# Mutating a nanobody against MntR

The target was the bacterial transcriptional regulator MntR: MTIRESAEMYLETILVLSEKGAVRAIDIARAMNFSRPSVSVTVHNLEREHYLSISEDSTIKLEPKGLEIAERIYERHKVLSQLLESIGVSKETAAEDACKIEHDISEETFNCIKKAIKKSGLTAKAAPKASAKAKTTSTKKSK

The starting binder was a nanobody of 113 residues: DVQLVESGGGLVQPGGSLRLSCAASESIADIRFLAWYRQGPGEQRELVAVISRGGEATYADSVKGRFTISRDNAKNMVYLLMSNLRPEDTAVYYCNRLPGGPWGQGTQVTVSS

Modelled complex:
Amino acid sequence: MTIRESAEMYLETILVLSEKGAVRAIDIARAMNFSRPSVSVTVHNLEREHYLSISEDSTIKLEPKGLEIAERIYERHKVLSQLLESIGVSKETAAEDACKIEHDISEETFNCIKKAIKKSGLTAKAAPKASAKAKTTSTKKSK
Amino acid sequence: DVQLVESGGGLVQPGGSLRLSCAASESIADIRFLAWYRQGPGEQRELVAVISRGGEATYADSVKGRFTISRDNAKNMVYLLMSNLRPEDTAVYYCNRLPGGPWGQGTQVTVSS
């Protein structure tokens, strides 16, 4: 995972957590399964770069710069997950693989993917709901 | 795709005020973030104000305390009230959702010293 990808993951996580309430470093550490010292360092660096601010009560809020990045990654995650599910990938695998893709594709590629989904009708409702075989995932779920 | 049309730009003196409007072609009630961007001469487009579905606003440091974003979901409108305008606020202003694009014509704001 590159430094940019890590920063984007933090911003997306903060965005998602903020919909549920006030966000503090401990909430991020729990959500990402990272140590509190590591989260503190990263959040401080993001604040220095103006992606977020930390209030006097330690509440973390995204600044406009961080919001745009977080929302971009959030949208990519949703669209890519939907695409992968529509071609038969399980929900869990689609989300995991979307996370691997969303940080590293160009805006041009993503926009073309969105257009292709609209043009071809590749939506979750076009996914193989009638195929019971999609439920028989591999026997290996270790990790 | 929601289409957004900006209006209300004009020429103002430093220290003046201006209210920009943004009319949406369809409901904005479910749009997670609506925003105003601006692009000055020869500059890249920058995000200056964001308003969430719940009405929480967030501003770039350069406009904090001077600009106010609001949304009226019933009328499908987004607004930007600009106060204490400065020459560096001169730009074409664009309304959009996050993460931005496609872009309309925008509305020109010129702050003349």

The site was a mostly helical, acidic surface of MntR, where Leu15, Pro64 and Leu67 lay among Glu19, Glu63, Glu68, Glu71 and Glu75. Every structure and every verdict on binding here came from computation, with nothing measured at the bench. Residues are numbered sequentially along each chain, without an antibody numbering scheme.

In the starting model, the binder's CDR1 placed Arg32 in salt bridges with the target's Glu19 and Glu71, and Phe33 against Leu15, Leu67 and Glu71. Val50 and Thr58 of CDR2 covered the target's Pro64 and Leu67. From CDR3, Leu98 met the target's Leu67 and Glu71, and Pro99 met Arg72. The framework took part too, with Tyr37 and Leu47 reaching the target's Glu68.

Each mutant was built on the running best and compared with it. All the mutations were in the binder.

## Thr58Leu/Pro99Trp

With Thr58Leu/Pro99Trp, predicted affinity decreased sharply. Thr58 had rested against the target's Glu63, Pro64 and Leu67, and Pro99 against Arg72, but the mutant could not be placed reliably on MntR. Both replacements were larger, so crowding was a possible cause, at either position or both. The starting design remained the running best.

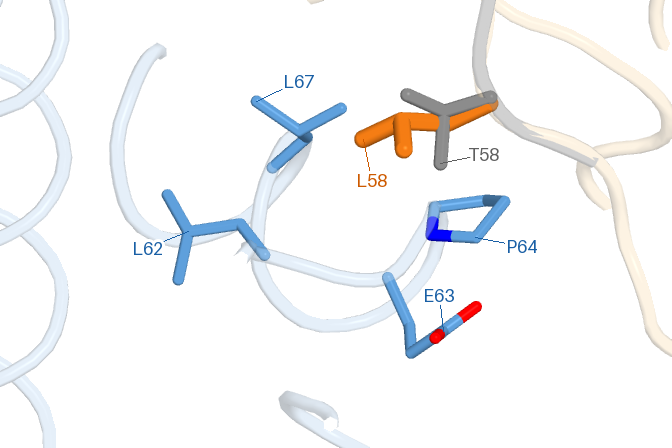
Thr58Leu, overlaid on the earlier pose near the target's Glu63, Pro64 and Leu67, with the old side chain in gray, the new one in orange and target residues in blue. These views use one predicted model apiece and draw its polar contacts as dashes; the text follows the consensus of the predictions, so the two can differ.

## Arg53Lys/Thr58Val

Arg53Lys/Thr58Val came out ahead in the prediction and became the running best. In CDR2, position 53 made no lasting target contact as either residue. Val58 kept the contacts with the target's Glu63 and Pro64 but not Leu67, and the binder's Glu56 lost its salt bridge to Lys61. Trading threonine's hydroxyl for a methyl may have suited the nonpolar proline ring, but the contacts showed no obvious gain, and neither mutation could be credited alone.

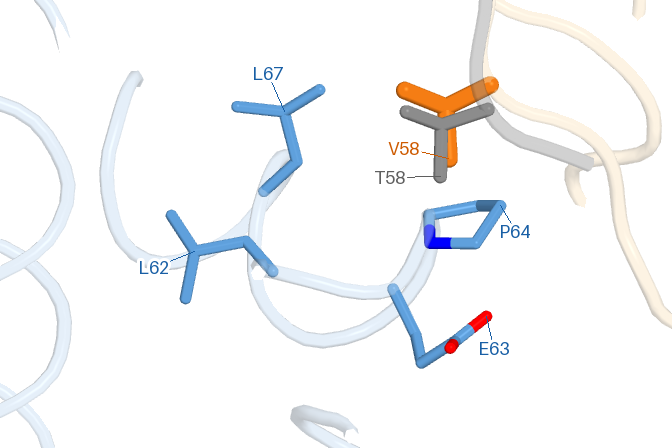
Thr58Val beside the target's Glu63, Pro64 and Leu67.

## Arg32Ile/Val58Thr

The predicted effect of Arg32Ile/Val58Thr was strongly negative, and no dependable binding mode emerged. In the running best, Arg32 paired with the target's Glu19 and Glu71 and hydrogen-bonded to Tyr74, none of which an isoleucine side chain could do. Threonine at 58, beside the target's Pro64, had been compatible with a pose in the starting design, so suspicion fell mainly on position 32.

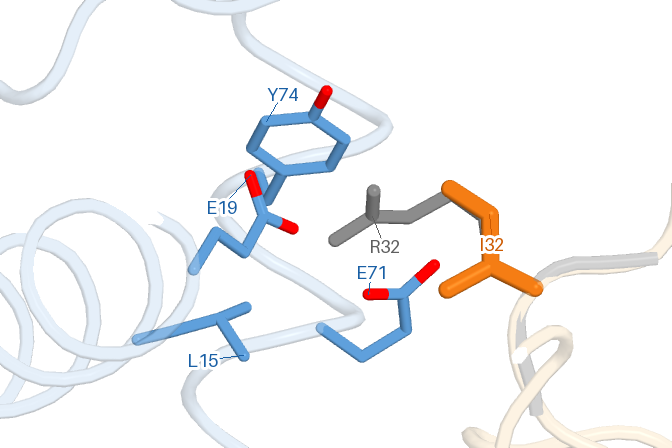
Arg32Ile, overlaid on the earlier pose, with the target's Glu19, Glu71 and Tyr74.

## Arg32Gly/Leu98Asn

Arg32Gly/Leu98Asn fell far behind in the prediction, with its position on MntR uncertain. Glycine removed the side chain that had bridged the target's Glu19 and Glu71. Asparagine put a polar amide where Leu98 had lain against the target's Leu67, Glu68 and Glu71. Either the lost charge or the lost nonpolar surface could have been responsible.

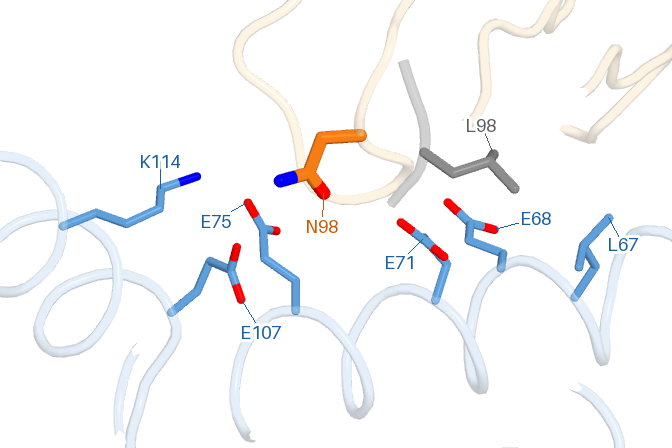
Leu98Asn, superimposed on the earlier pose, near the target's Leu67, Glu68 and Glu71.

## Arg32Asn/Arg97Met

Predicted affinity decreased steeply for Arg32Asn/Arg97Met, and the model gave no trustworthy complex. In the running best, Arg97 of CDR3 formed a salt bridge with the target's Glu75, while Arg32 served Glu19 and Glu71. Both replacements were neutral, which probably left the binder poorly matched to this acidic surface, though their separate costs were unknown.

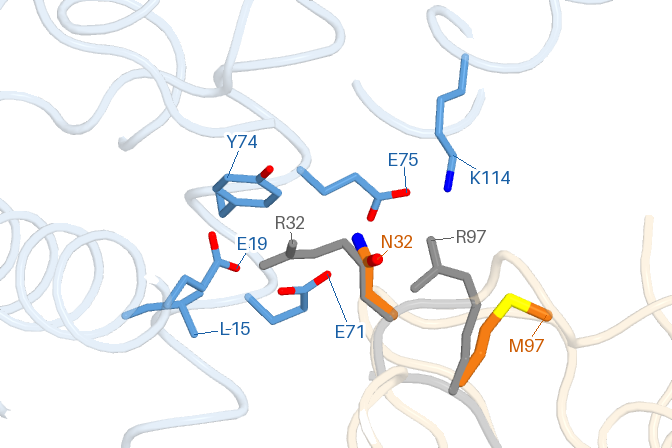
Arg32Asn/Arg97Met, overlaid on the earlier pose, with the target's Glu19, Glu71, Tyr74 and Glu75.

## Arg97Leu

Arg97Leu alone had a large negative effect in the prediction. Leucine could not replace the salt bridge to the target's Glu75, and the binder no longer docked convincingly. This single mutation suggested that position 97 needed the charge or the polar reach that arginine supplied.

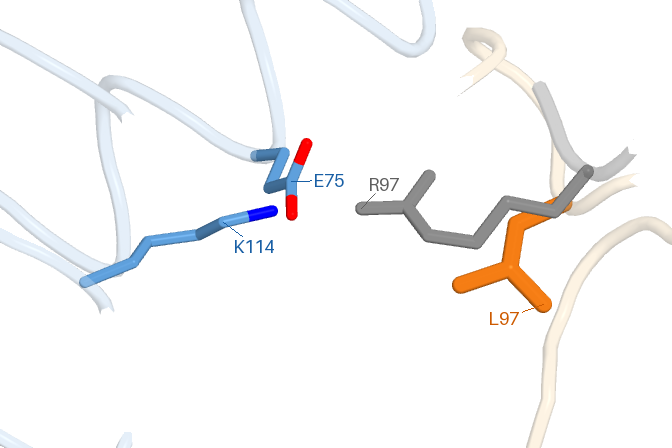
Arg97Leu near the target's Glu75 and Lys114.

## Pro99Leu

Pro99Leu came out far behind in the prediction. Where proline had met only the target's Arg72, leucine touched Glu71, Arg72 and Glu75. Elsewhere, however, the binder's Tyr37 lost its hydrogen bond to Glu68, and both Tyr37 and Leu47 lost their packing against that residue. The larger side chain may have nudged the framework away, so that a local gain cost more elsewhere.

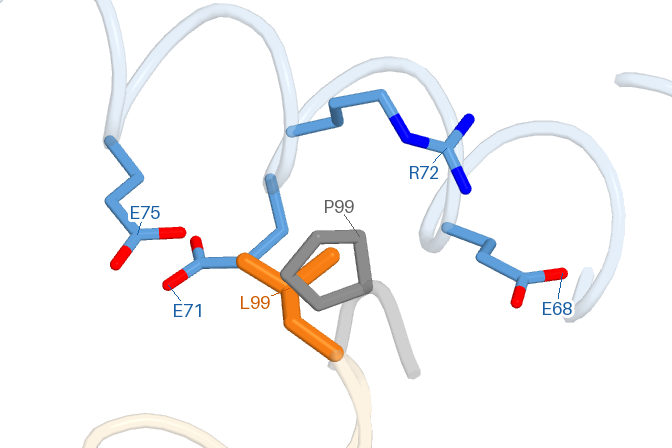
Pro99Leu among the target's Glu68, Glu71, Arg72 and Glu75.

## Phe33Val/Pro99Ile

For Phe33Val/Pro99Ile, predicted affinity decreased greatly, and the pose was unresolved. Valine was probably too short to span the target's Leu15, Leu67 and Glu71 as Phe33 had. Isoleucine brought branched bulk to the spot beside the target's Arg72, where leucine had already fared poorly. The pair could not separate these explanations.

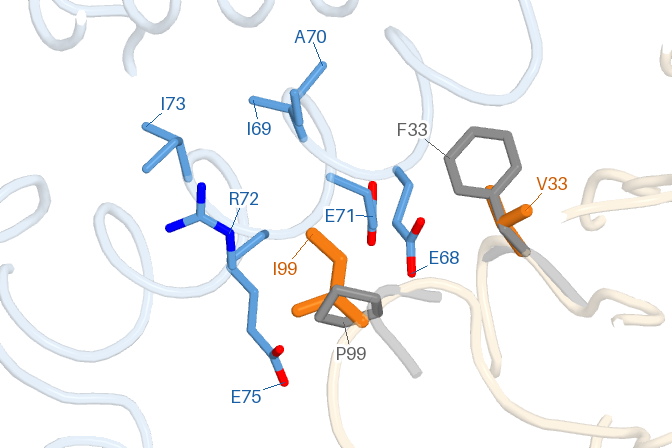
Pro99Ile and Phe33Val, overlaid on the earlier pose, with the target's Glu68, Glu71, Arg72 and Glu75.

## Arg32Tyr

The predicted effect of Arg32Tyr was heavily negative, leaving no credible arrangement of the two proteins. Tyrosine was large and could donate a hydrogen bond, but it had no charge to offer the target's Glu19 and Glu71. Together with the isoleucine, glycine and asparagine mutants, this pointed to positive charge as the likely requirement at 32.

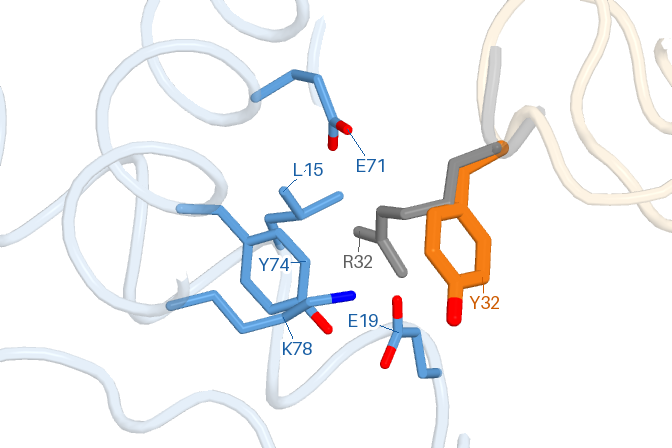
Arg32Tyr, superimposed on the earlier pose, facing the target's Glu19, Glu71 and Tyr74.

## Phe33Trp

Phe33Trp finished far behind the running best in the prediction. Phenylalanine had fitted against the target's Leu15, Leu67 and Glu71, whereas the tryptophan mutant found no secure placement. Being aromatic was evidently not enough, and the wider indole ring may have exceeded the available space.

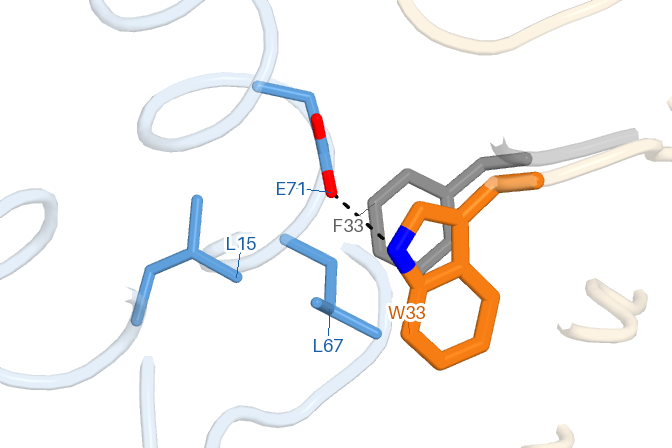
Phe33Trp with the target's Leu15, Leu67 and Glu71.

## Leu98Lys

Leu98Lys brought a large decrease in predicted affinity, and the model could not settle on a complex. A lysine might have seemed a natural partner for the target's Glu68 and Glu71, but Leu98 had also covered Leu67. The likely lesson was that this position needed nonpolar packing, even with acidic neighbours. Glutamate has a hydrocarbon stem that a leucine can rest against.

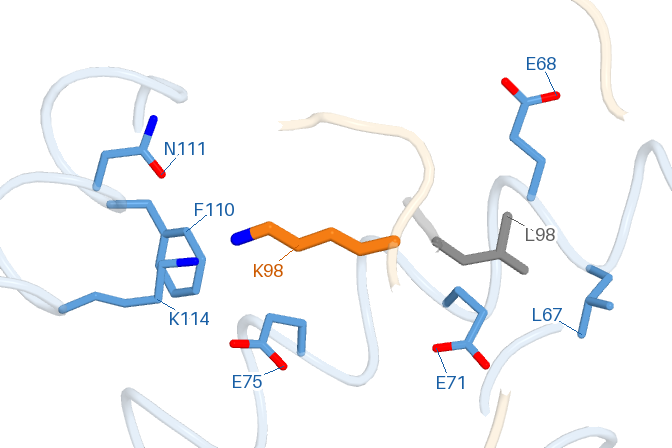
Leu98Lys near the target's Leu67, Glu68 and Glu71.

## Val58Leu/Tyr59Arg

In the prediction, Val58Leu/Tyr59Arg came out behind by a wide margin. Leu58 kept contact with the target's Pro64 but lost Glu63. Its CDR2 neighbour Tyr59 had only grazed those residues, and Arg59 merely brushed Pro64, forming no salt bridge with Glu63. Leucine may have fitted less neatly than valine, but these small contact changes did not explain so large a drop.

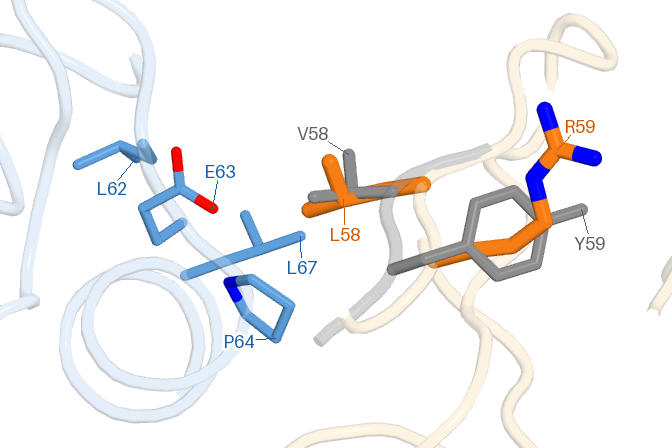
Val58Leu/Tyr59Arg beside the target's Glu63, Pro64 and Leu67.

## Tyr59His

Tyr59His had a negative predicted effect, though a more moderate one. Histidine skimmed the target's Glu63 and Pro64 just as tyrosine had, so the contacts offered no explanation. Tyrosine may have helped support the binder's own structure.

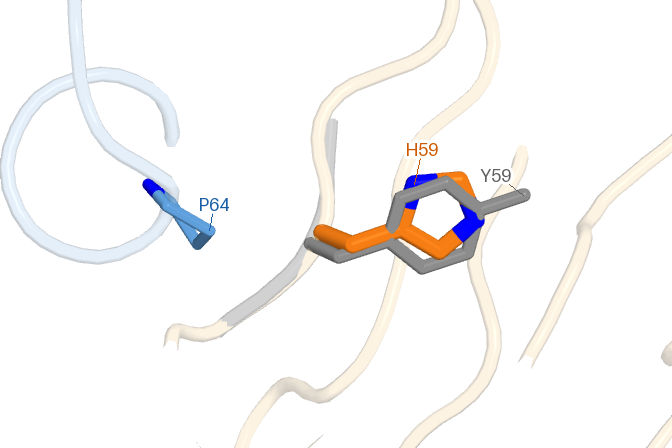
Tyr59His near the target's Pro64.

## Phe33Met/Gly100Ser

Predicted affinity decreased substantially with Phe33Met/Gly100Ser. Met33 retained the target's Glu71 but lost Leu15 and Leu67, and in CDR3, Ser100 gave up glycine's faint contact with Glu68. The binder's Pro99 gained contacts with Glu71 and Glu75, while its Leu47 lost Glu68. Uncovering the target's leucines was a plausible cost, although serine could also have altered the loop.

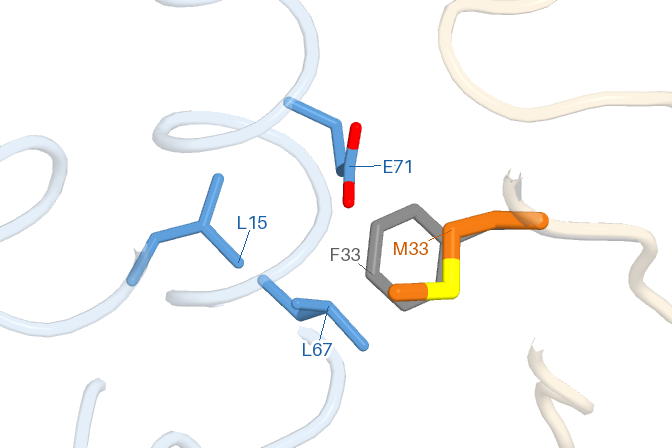
Phe33Met with the target's Leu15, Leu67 and Glu71.

## Pro99Gly

Pro99Gly left the binder far behind in the prediction. Proline's packing against the target's Arg72 gave way to glancing contacts with Glu68 and Arg72. Glycine offered no side chain and allowed much more backbone freedom, either of which might have hurt. Bulk was therefore not the only possible problem at 99.

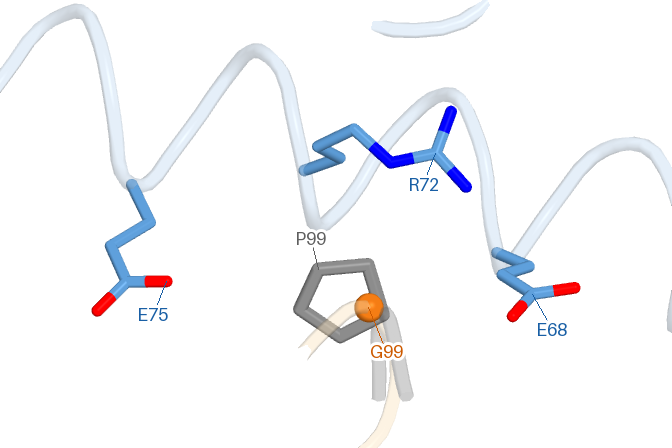
Pro99Gly near the target's Glu68, Arg72 and Glu75.

## Phe33Ile/Arg97Gly

The predicted effect was strongly negative for Phe33Ile/Arg97Gly, which yielded no reliable pose. Isoleucine lacked the flat ring that had covered the target's Leu15 and Leu67, and glycine could not pair with Glu75. Both positions had already proved sensitive on their own, so either mutation might have sufficed.

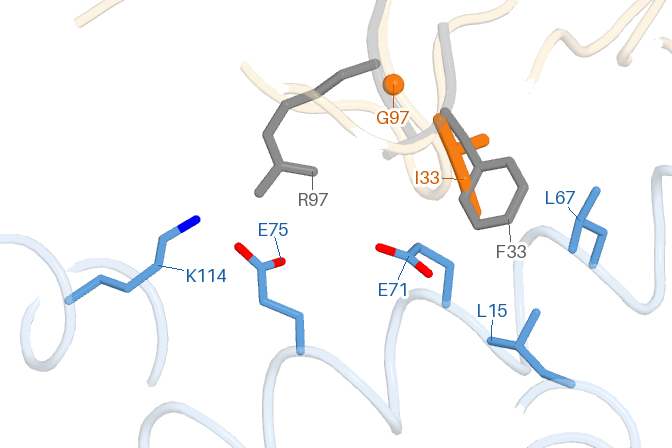
Phe33Ile/Arg97Gly, overlaid on the earlier pose, with the target's Leu15, Leu67, Glu71 and Glu75.

## Arg97Lys/Pro99Leu

Arg97Lys/Pro99Leu came out behind in the prediction, though by less than Pro99Leu alone. Leu99 again touched the target's Glu71, Arg72 and Glu75, and the binder's Tyr37 and Leu47 again lost Glu68. Lys97 did not keep the salt bridge to Glu75 or any steady contact, yet a pose survived, unlike with neutral residues there. Positive charge may thus have mattered more than that particular bridge. The contacts did not explain why lysine softened the loss.

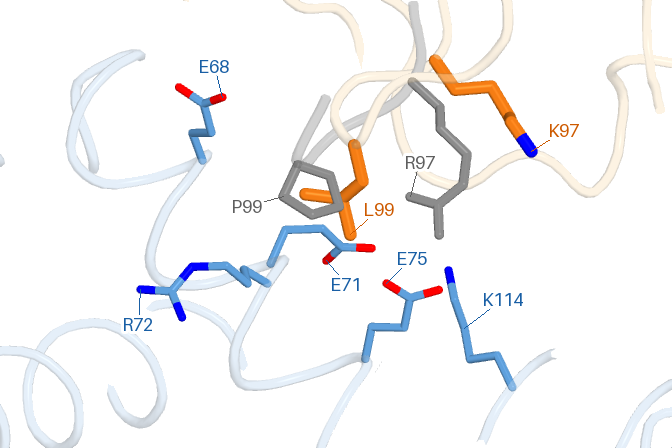
Pro99Leu/Arg97Lys among the target's Glu68, Glu71, Arg72 and Glu75.

## Pro99Ala

With Pro99Ala, predicted affinity increased, and this mutant became the running best. Alanine exchanged proline's contact with the target's Arg72 for one with Glu75, while the binder's Tyr37 and Leu47 stayed on Glu68. A methyl group seemed to provide packing that glycine lacked, without the displacement suspected for leucine.

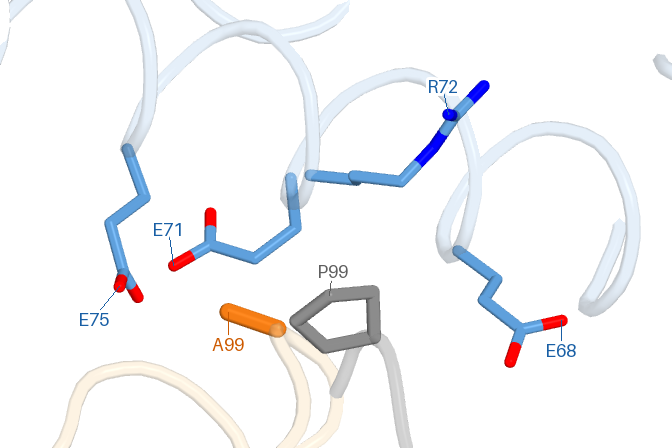
Pro99Ala with the target's Glu68, Glu71, Arg72 and Glu75.

## The final design and what MntR asked of a binder

The best design overall carried Arg53Lys/Thr58Val/Pro99Ala: DVQLVESGGGLVQPGGSLRLSCAASESIADIRFLAWYRQGPGEQRELVAVISKGGEAVYADSVKGRFTISRDNAKNMVYLLMSNLRPEDTAVYYCNRLAGGPWGQGTQVTVSS

It came out far ahead of the starting design in the prediction, with a confidently modelled interface.

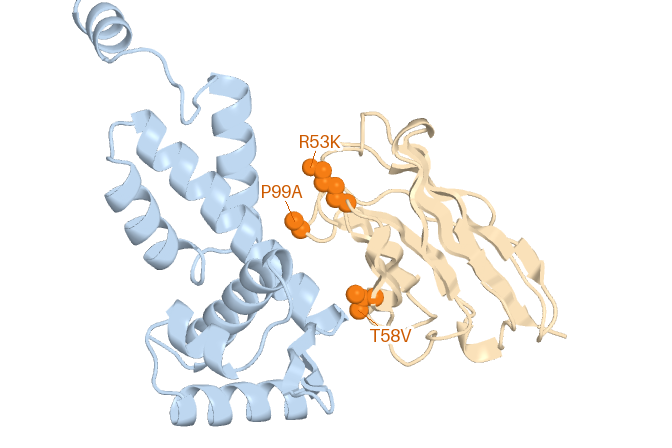
The whole final complex, with the target in pale blue, the binder in pale orange and the side chains that differ from the start as orange spheres.

The predictions favored positive charge at specific places on this acidic surface: the binder's Arg32 facing Glu19 and Glu71, and its Arg97 facing Glu75. Between the charges they favored closely fitted nonpolar groups, with Phe33 over the target's Leu15 and Leu67, and Leu98 against Leu67, Glu68 and Glu71.

At binder position 99 they preferred a small side chain, alanine, which left the framework's Tyr37 and Leu47 in touch with the target's Glu68. Valine at 58 beside the target's Pro64 was favored too, though only in company with Lys53, and tyrosine was best retained at 59.

The changes to avoid, according to these predictions, were neutral residues at 32 or 97, any of the tested substitutes for Phe33, polar or charged residues at 98, and either glycine or a bulky side chain at 99.